The starting design is an 83-residue minibinder that sits on a Clostridium phosphate acyltransferase using two helices and a strand. The complex and every effect on binding described here are computed, not measured.

Target: MDLMKSLWEKAKSDKKKIVLAEGEEERNIEGCSKILKNELAHMILIGNKEKINETAKKLNVSIDRAEIIDPQTSEKVSTNTKEFYELRKHKGVTMEKAEQIVKDPIYFATMMVKMKDADGLVSG

Starting binder: DDFDDLDFSDAYIDLDDDDVLAFNLYVIEDYVLLQFGDDKFYVPVDASDFSDEEYLILGVLFLIRKIQKTGKRFIGRKRRVKQ

Predicted structure:
């Protein structure tokens, strides 16, 4: 059995919610479109919604089924900040600094996994 | 200022949560290296013709499979190893 075919069929059989931390990157948008088209996962893209949609249009791909979350303005910033502060206050992280940190796309996506808003994260 | 010294290069964020684990996928010319904590597994794939979005999809597929097999949540990192 082809390894790629097996992985593909397993993903389709039990879709997980996967967040891509660099949601504005063209390669991630292209991959996201293919994942959605083939029903391999539920997708979350971290980044600016206008930039992501414009990039998808330029690439002539569809990401209509993806959830797009802006880490600068999302309603999740507050709860992510509070949880990150609790995890790091023993190292001297303040609430104000925690907010700056969780607005970073990789940290934002990581906190989404911690808070059970997603099953997994890919970055890179 | 003190927070600018945080090292992001070698560690996943410690979430104090036994149900969230780290996963690395390294893409090398003739194989993929999967790393779960200290354990390493080499998967031979014909990677010579893979586009960047194909590597992303591969990473997502391995991540999903691991989530399914363990019931855990994962923070995955994909990296292309240069020569």
């Amino acid at each position: 059995m082809d390894l790629m075919k097996s992985l593909w069929e397993k993903a389709k059989s039990d879709k997980k919610k996967i967040v891509l931390a660099e949601g504005e990157e063209e390669r991630n948008i292209e991959g996201c479109s293919k994942i959605l088209k083939n029903e391999l996962a539920h997708m979350i893209l971290i980044g600016n919604k206008e930039k992501i949609n414009e990039t998808a249009k330029k690439l002539n791909v569809s990401i209509d089924r993806a959830e797009i979350i802006d880490p600068q303005t999302s309603e999740k910033v507050s709860t992510n900040t509070k949880e990150f502060y609790e995890l790091r206050k023993h190292k001297g992280v303040t609430m104000e600094k925690a907010e700056q940190i969780v607005k970073d796309p990789i940290y934002f996506a990581t906190m989404m996994v911690k808070m059970k808003d997603a099953d997994g994260l890919v970055s890179g | 200022d003190d927070f600018d010294d945080l090292d992001f290069s070698d560690a996943y964020i410690d979430l104090d949560d036994d149900d969230v684990l780290a996963f690395n996928l390294y893409v090398i010319e003739d194989y993929v290296l999967l790393q779960f904590g200290d354990d390493k597994f080499y998967v031979p794939v014909d990677a010579s013709d893979f586009s960047d979005e194909e590597y992303l999809i591969l990473g997502v597929l391995f991540l999903i499979r691991k989530i399914q097999k363990t019931g855990k949540r994962f923070i995955g990192r994909k990296r292309r190893v240069k020569q």

The binder's first helix lies against target Y107, T110 and K114. Its second covers a largely hydrophobic surface including target L7, I18 and I35, while its fourth strand pairs with the target backbone from D119 to S123. Each step makes substitutions in the reference, the best binder so far.

Q: Binder V60 packs against target I18 and I35, and binder Q68 hydrogen bonds to the backbone of target K10 and D14. Is binding lost with V60->Y/Q68->Y?

A: Yes, predicted binding declines sharply, and the model cannot place the binder reliably. Tyrosine may be too bulky at either site.

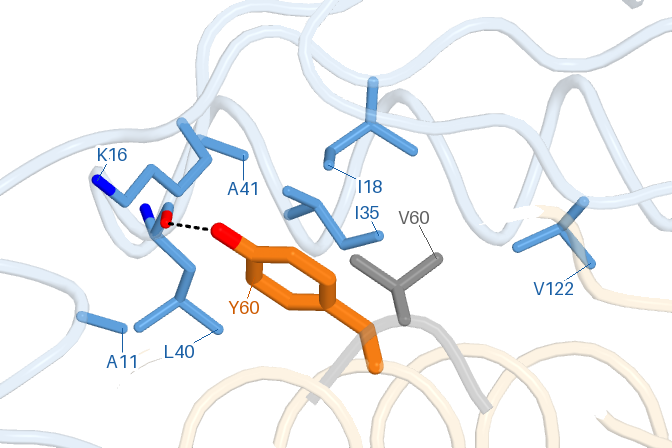
V60->Y near target I18, I35 and L40, with the old side chain gray, the new one orange and target residues blue. Dashes in these pictures mark polar contacts in a single prediction; some don't hold up in repeat predictions, and the text doesn't count them.

Q: Binder D7 has no stable contact, and binder D14 makes a backbone hydrogen bond with target R88. Would D7->K/D14->A likely compromise the hold on the target?

A: Unlikely; the hold would probably tighten. The lysine forms a salt bridge with target D104 and lies along I106 and Y107, while the alanine nestles against target F84 and R88. Binder D10 also gains a salt bridge to that arginine. Better charge pairing and a snug methyl group could both contribute. This becomes the reference.

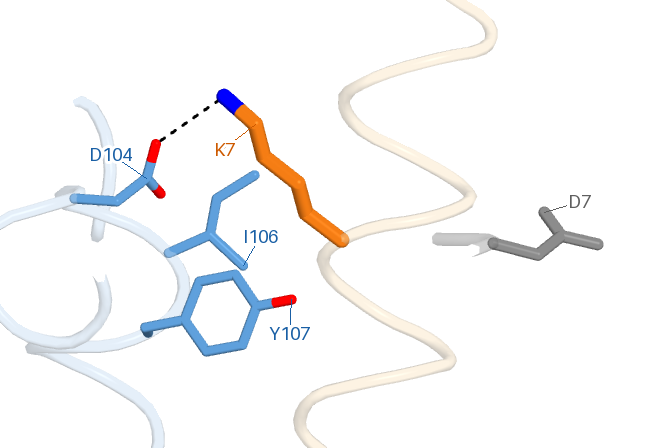
D7->K beside target D104, I106 and Y107.

Q: Binder A14 touches target F84 and R88, binder E53 pairs with target K34, and binder L61 meets target L7 and W8. A14->F/E53->Q/L61->F would impair recognition. True?

A: True, predicted recognition suffers. The ring at 61 additionally reaches target M4, A11 and L40, but position 14 loses target F84 and the glutamine gives up the salt bridge. Those losses may outweigh the extra packing.

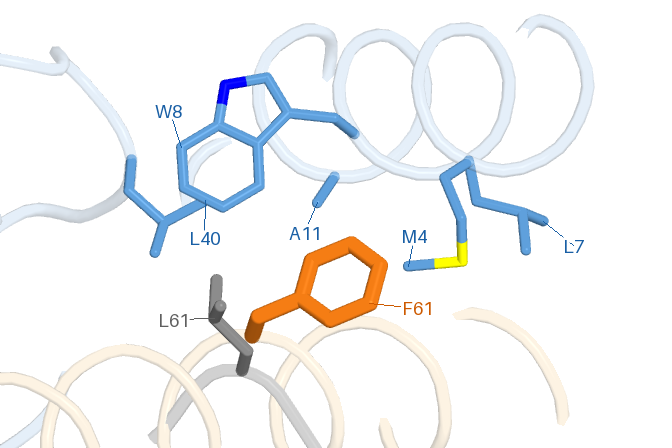
L61->F among target M4, L7, W8, A11 and L40.

Q: Binder A11 rests on target Y107 and T110, binder L15 on target T110 and K114, and binder L63 on target I18, G120 and L121. Does A11->I/L15->V/L63->R enhance affinity?

A: No, predicted affinity is greatly diminished, with no dependable placement. Forcing a long, charged arginine into hydrophobic surroundings is one plausible cause.

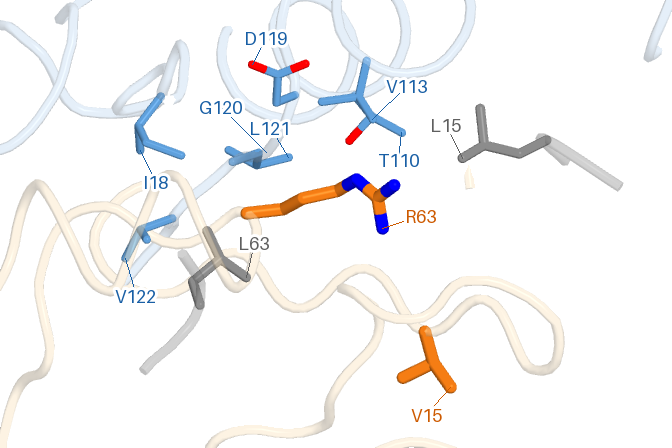
L15->V and L63->R, overlaid on the reference pose, near target I18, T110 and L121.

Q: Binder L15 leans on target T110 and K114, and binder L58 on target M4. Does the L15->D/L58->I variant still hold on as well?

A: No, it is expected to hold on far less well. The aspartate finds no lasting partner, and the isoleucine only grazes target M4. A short, charged side chain probably cannot replace leucine's greasy surface.

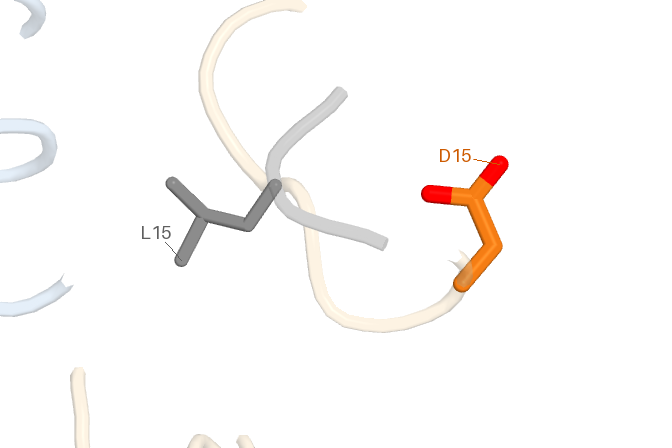
L15->D, with no target residue near enough to draw.

Q: Binder L58 contacts target M4, and binder Q68 reaches the backbone of target K10 and D14. How would L58->D/Q68->N change engagement?

A: It weakens modelled engagement greatly, and the binder shifts. The aspartate hardly meets target M4, while the asparagine bonds to target K16 instead, perhaps being too short for glutamine's partners.

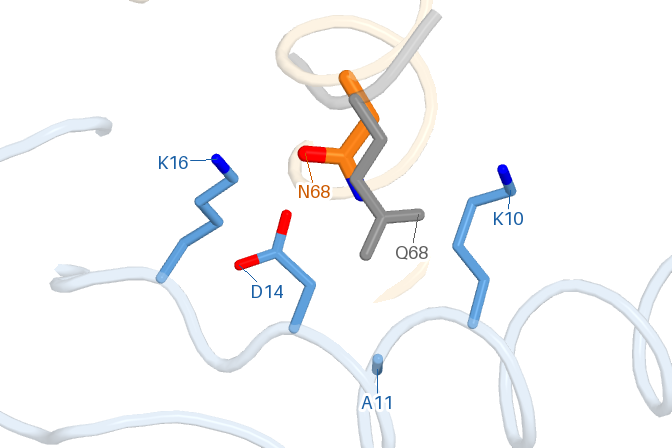
Q68->N near target K10, D14 and K16.

Q: Binder D10 bonds to target R88 and Y107, binder A14 touches target F84 and R88, and binder L58 meets target M4. Is binding lost with D10->N/A14->L/L58->F?

A: Yes, predicted binding falls steeply. Both enlarged side chains keep their partners, but the neutral asparagine loses target R88 and only brushes Y107. The missing salt bridge is a likely contributor.

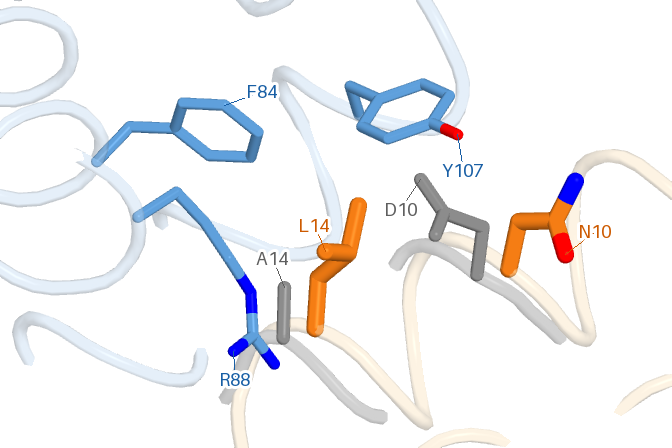
A14->L and D10->N beside target F84, R88 and Y107.

Q: Binder F74 pairs through its backbone with target D119 and L121, while binder K82 has no regular contact. Would F74->Y/K82->R compromise the hold?

A: Unlikely; the predicted hold stays about the same. Tyrosine keeps the backbone bonds, which need no particular side chain, and the arginine also finds no stable partner. Neither is carried forward.

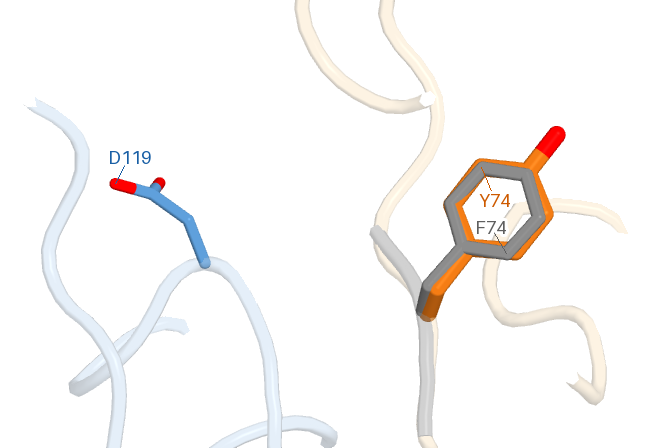
F74->Y next to target D119.

Q: Binder L15 sits on target T110 and K114, and binder R65 lies against target L7 and the similarly charged K10. L15->F/R65->E would impair recognition. True?

A: True, and severely so in the model, although the glutamate gains a salt bridge to target K10. The phenylalanine keeps its neighbours but loses a backbone hydrogen bond with target K114, and binder A14 and D17 lose packing. The ring may be displacing the first helix.

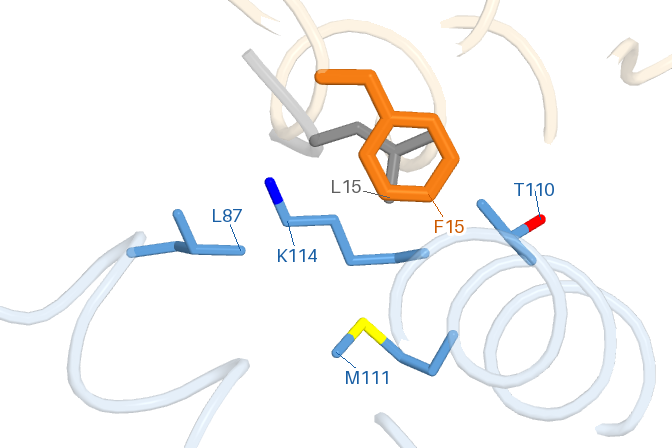
L15->F among target L87, T110, M111 and K114.

Q: Binder A14 contacts target F84 and R88, and binder R73 hydrogen bonds to the backbone of target V113 and K114. Does A14->I/R73->W enhance affinity?

A: No, computed affinity is much diminished. The isoleucine makes no consistent contact, and the tryptophan merely rests on target V113. Crowding at 14 and the loss of arginine's hydrogen bonds could both matter.

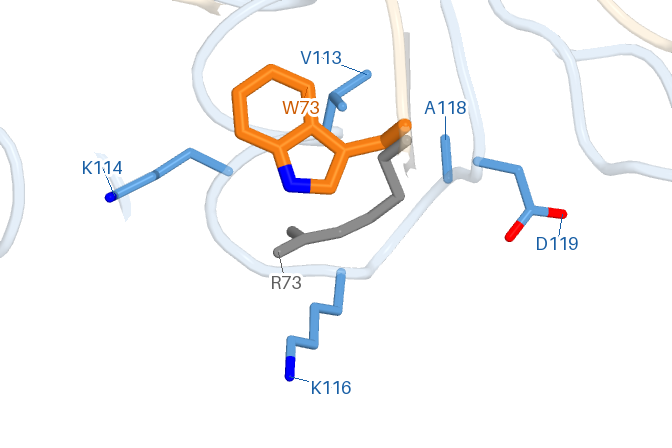
R73->W near target V113, K114, K116 and D119.

Q: Binder L15 packs against target T110 and K114, and binder I75 against target V113 and L121. Does the L15->I/I75->L variant still hold on as well?

A: Yes, about as well, by prediction. Both residues keep their contacts, presumably because size and hydrophobicity are preserved. The reference stays.

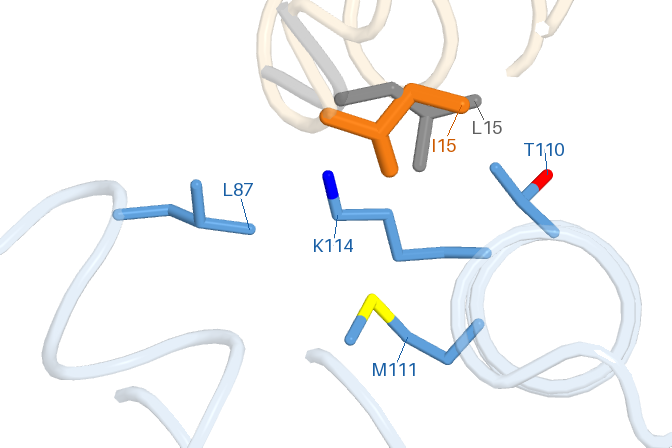
L15->I beside target L87, T110, M111 and K114.

Q: Binder D4 touches target I106, binder A11 meets target Y107 and T110, and binder R77 bonds to target E22 and S123. How would D4->V/A11->I/R77->L change engagement?

A: It weakens predicted engagement drastically. The isoleucine keeps its partners, but the valine loses target I106 and the leucine cannot make arginine's polar bonds. Binder D10 also loses target R88, so broken salt bridges may explain much of the drop.

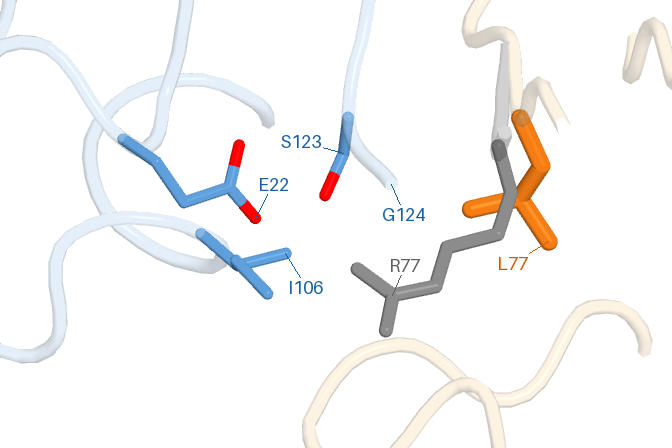
R77->L near target E22, S123 and G124.

Q: Binder L63 covers target I18, G120 and L121, and binder R73 bonds to the backbone of target V113 and K114. Is binding lost with L63->H/R73->K?

A: Yes, predicted binding declines. Histidine trades leucine's packing for contact with target V122 and a hydrogen bond to the L121 backbone. Lysine keeps arginine's packing but not its hydrogen bonds, suggesting that charge alone is insufficient there.

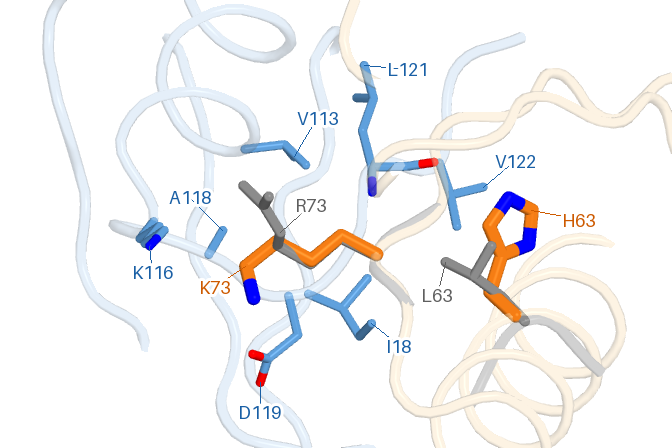
R73->K and L63->H near target I18, V113, D119, L121 and V122.

Q: Binder D4 lies against target I106, and binder L15 against target T110 and K114. Would D4->A/L15->Q compromise the hold?

A: Yes, the model has it badly compromised. The alanine scarcely reaches target I106, and the glutamine stays in place but loses the backbone bond with target K114. Position 15 may need hydrophobic character as well as suitable size.

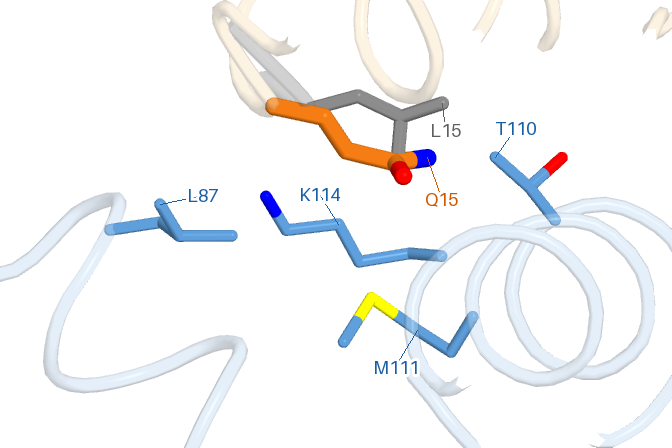
L15->Q among target L87, T110, M111 and K114.

Q: Binder A14 adjoins target F84 and R88, and binder L63 adjoins target I18, G120 and L121. A14->R/L63->H would impair recognition. True?

A: True, predicted recognition is heavily impaired. The histidine again bonds to target L121 and touches V122. The arginine makes little contact with target R88, which also loses its salt bridge to binder D10, possibly through crowding and charge repulsion.

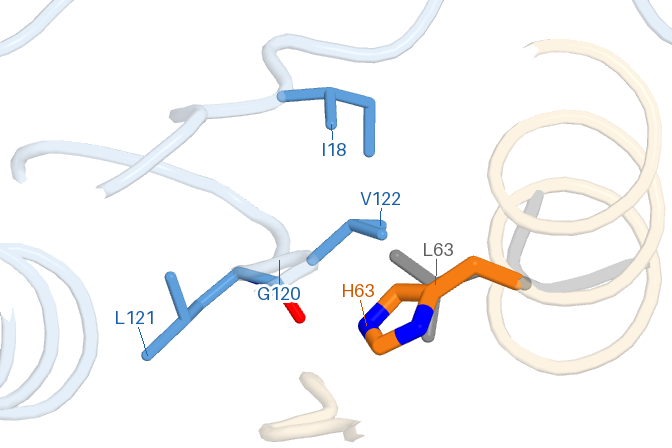
L63->H beside target I18, G120, L121 and V122.

Q: Binder K7 and D10 form salt bridges with target D104 and R88 respectively, and binder A14 touches target F84 and R88. Does K7->D/D10->Y/A14->D enhance affinity?

A: No, expected affinity is diminished. Position 7 loses its contacts, the tyrosine meets target I106 and S123, and position 14 regains its original backbone bond. These apparently do not compensate for the lost salt bridges.

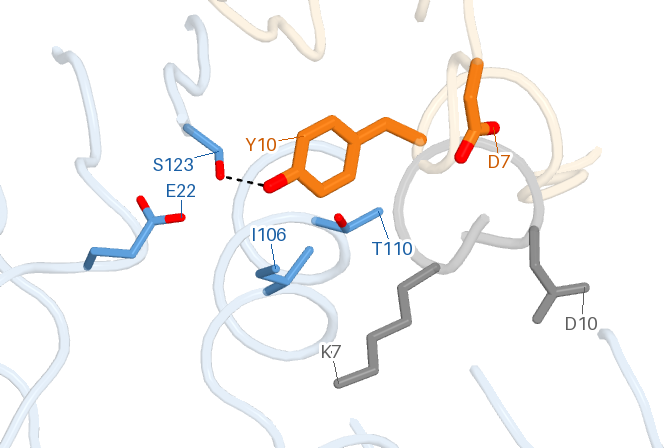
D10->Y and K7->D near target E22, I106, T110 and S123.

Q: Binder K7 pairs with target D104, binder R65 meets target L7 and K10, and binder I67 meets target K16 and D119. Does the K7->E/R65->F/I67->P variant still hold on as well?

A: No, the modelled hold is far weaker and the binder moves. The phenylalanine retains its neighbours, but the other new residues lose theirs. Target D104 probably repels the glutamate, and proline may distort the second helix.

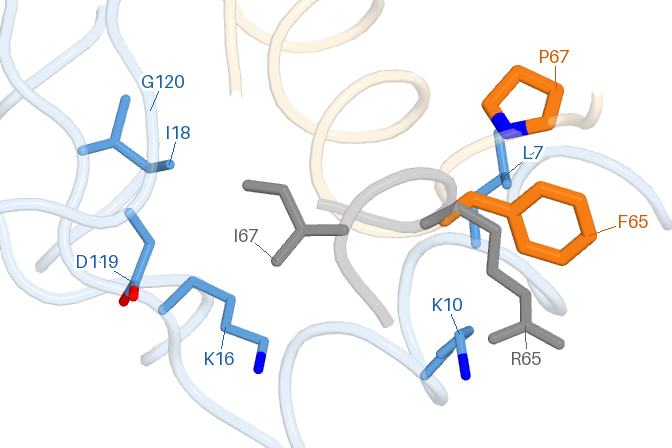
R65->F and I67->P near target L7, K10, K16 and D119.

Q: Binder L63 contacts target I18, G120 and L121, binder I75 contacts target V113 and L121, and binder G76 pairs with the backbone of target L121 and S123. How would L63->V/I75->L/G76->L change engagement?

A: It strengthens predicted engagement. Leucine at 76 preserves the strand pairing and adds packing against target V122, which binder V60 now reaches too. Position 75 keeps its partners, while the smaller valine touches the target only lightly, perhaps making room for the leucine at 76. All three are carried forward.

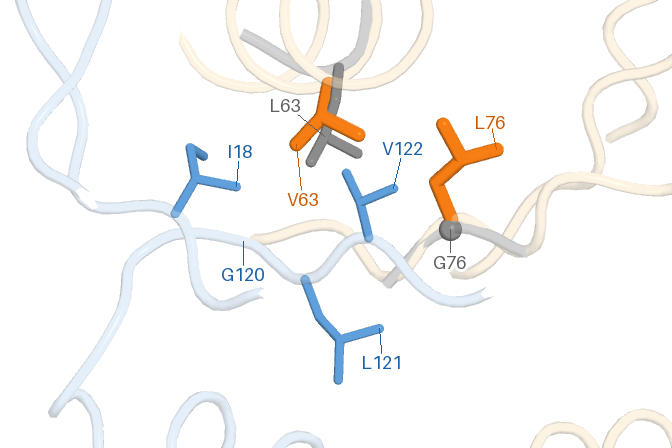
G76->L and L63->V around target I18, G120, L121 and V122.

The best design overall carries D7->K/D14->A/L63->V/I75->L/G76->L. It is predicted to bind far better than the start, with a confidently modelled interface.

Final binder: DDFDDLKFSDAYIALDDDDVLAFNLYVIEDYVLLQFGDDKFYVPVDASDFSDEEYLILGVLFVIRKIQKTGKRFLLRKRRVKQ

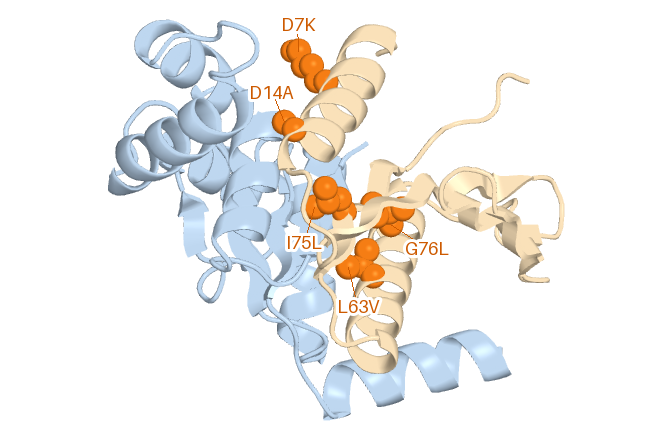
The final complex, with the target pale blue, the binder pale orange and the substituted side chains as orange spheres.

So what does this target want? Substitutions came in groups, so individual preferences are inferences. On the binder's first helix, the predictions favor lysine at 7 facing target D104, aspartate at 10 facing target R88, small alanines at 11 and 14, and leucine or isoleucine at 15 against target T110 and K114.

On the second helix, they favor aliphatic side chains at binder positions 56, 57, 60, 61, 63 and 64, over the surface around target L7, I18 and I35, with glutamine at 68 to reach the target backbone. The binder's strand does best paired with target D119 to S123, with arginines at 73 and 77 for polar bonds, isoleucine or leucine at 75, and leucine at 76 alongside valine at 63 to cover target V122.

The predictions argue against larger residues at binder position 14, polar or aromatic ones at 15, polar or charged ones at 63, proline in the second helix, and giving up established salt bridges for extra hydrophobic bulk.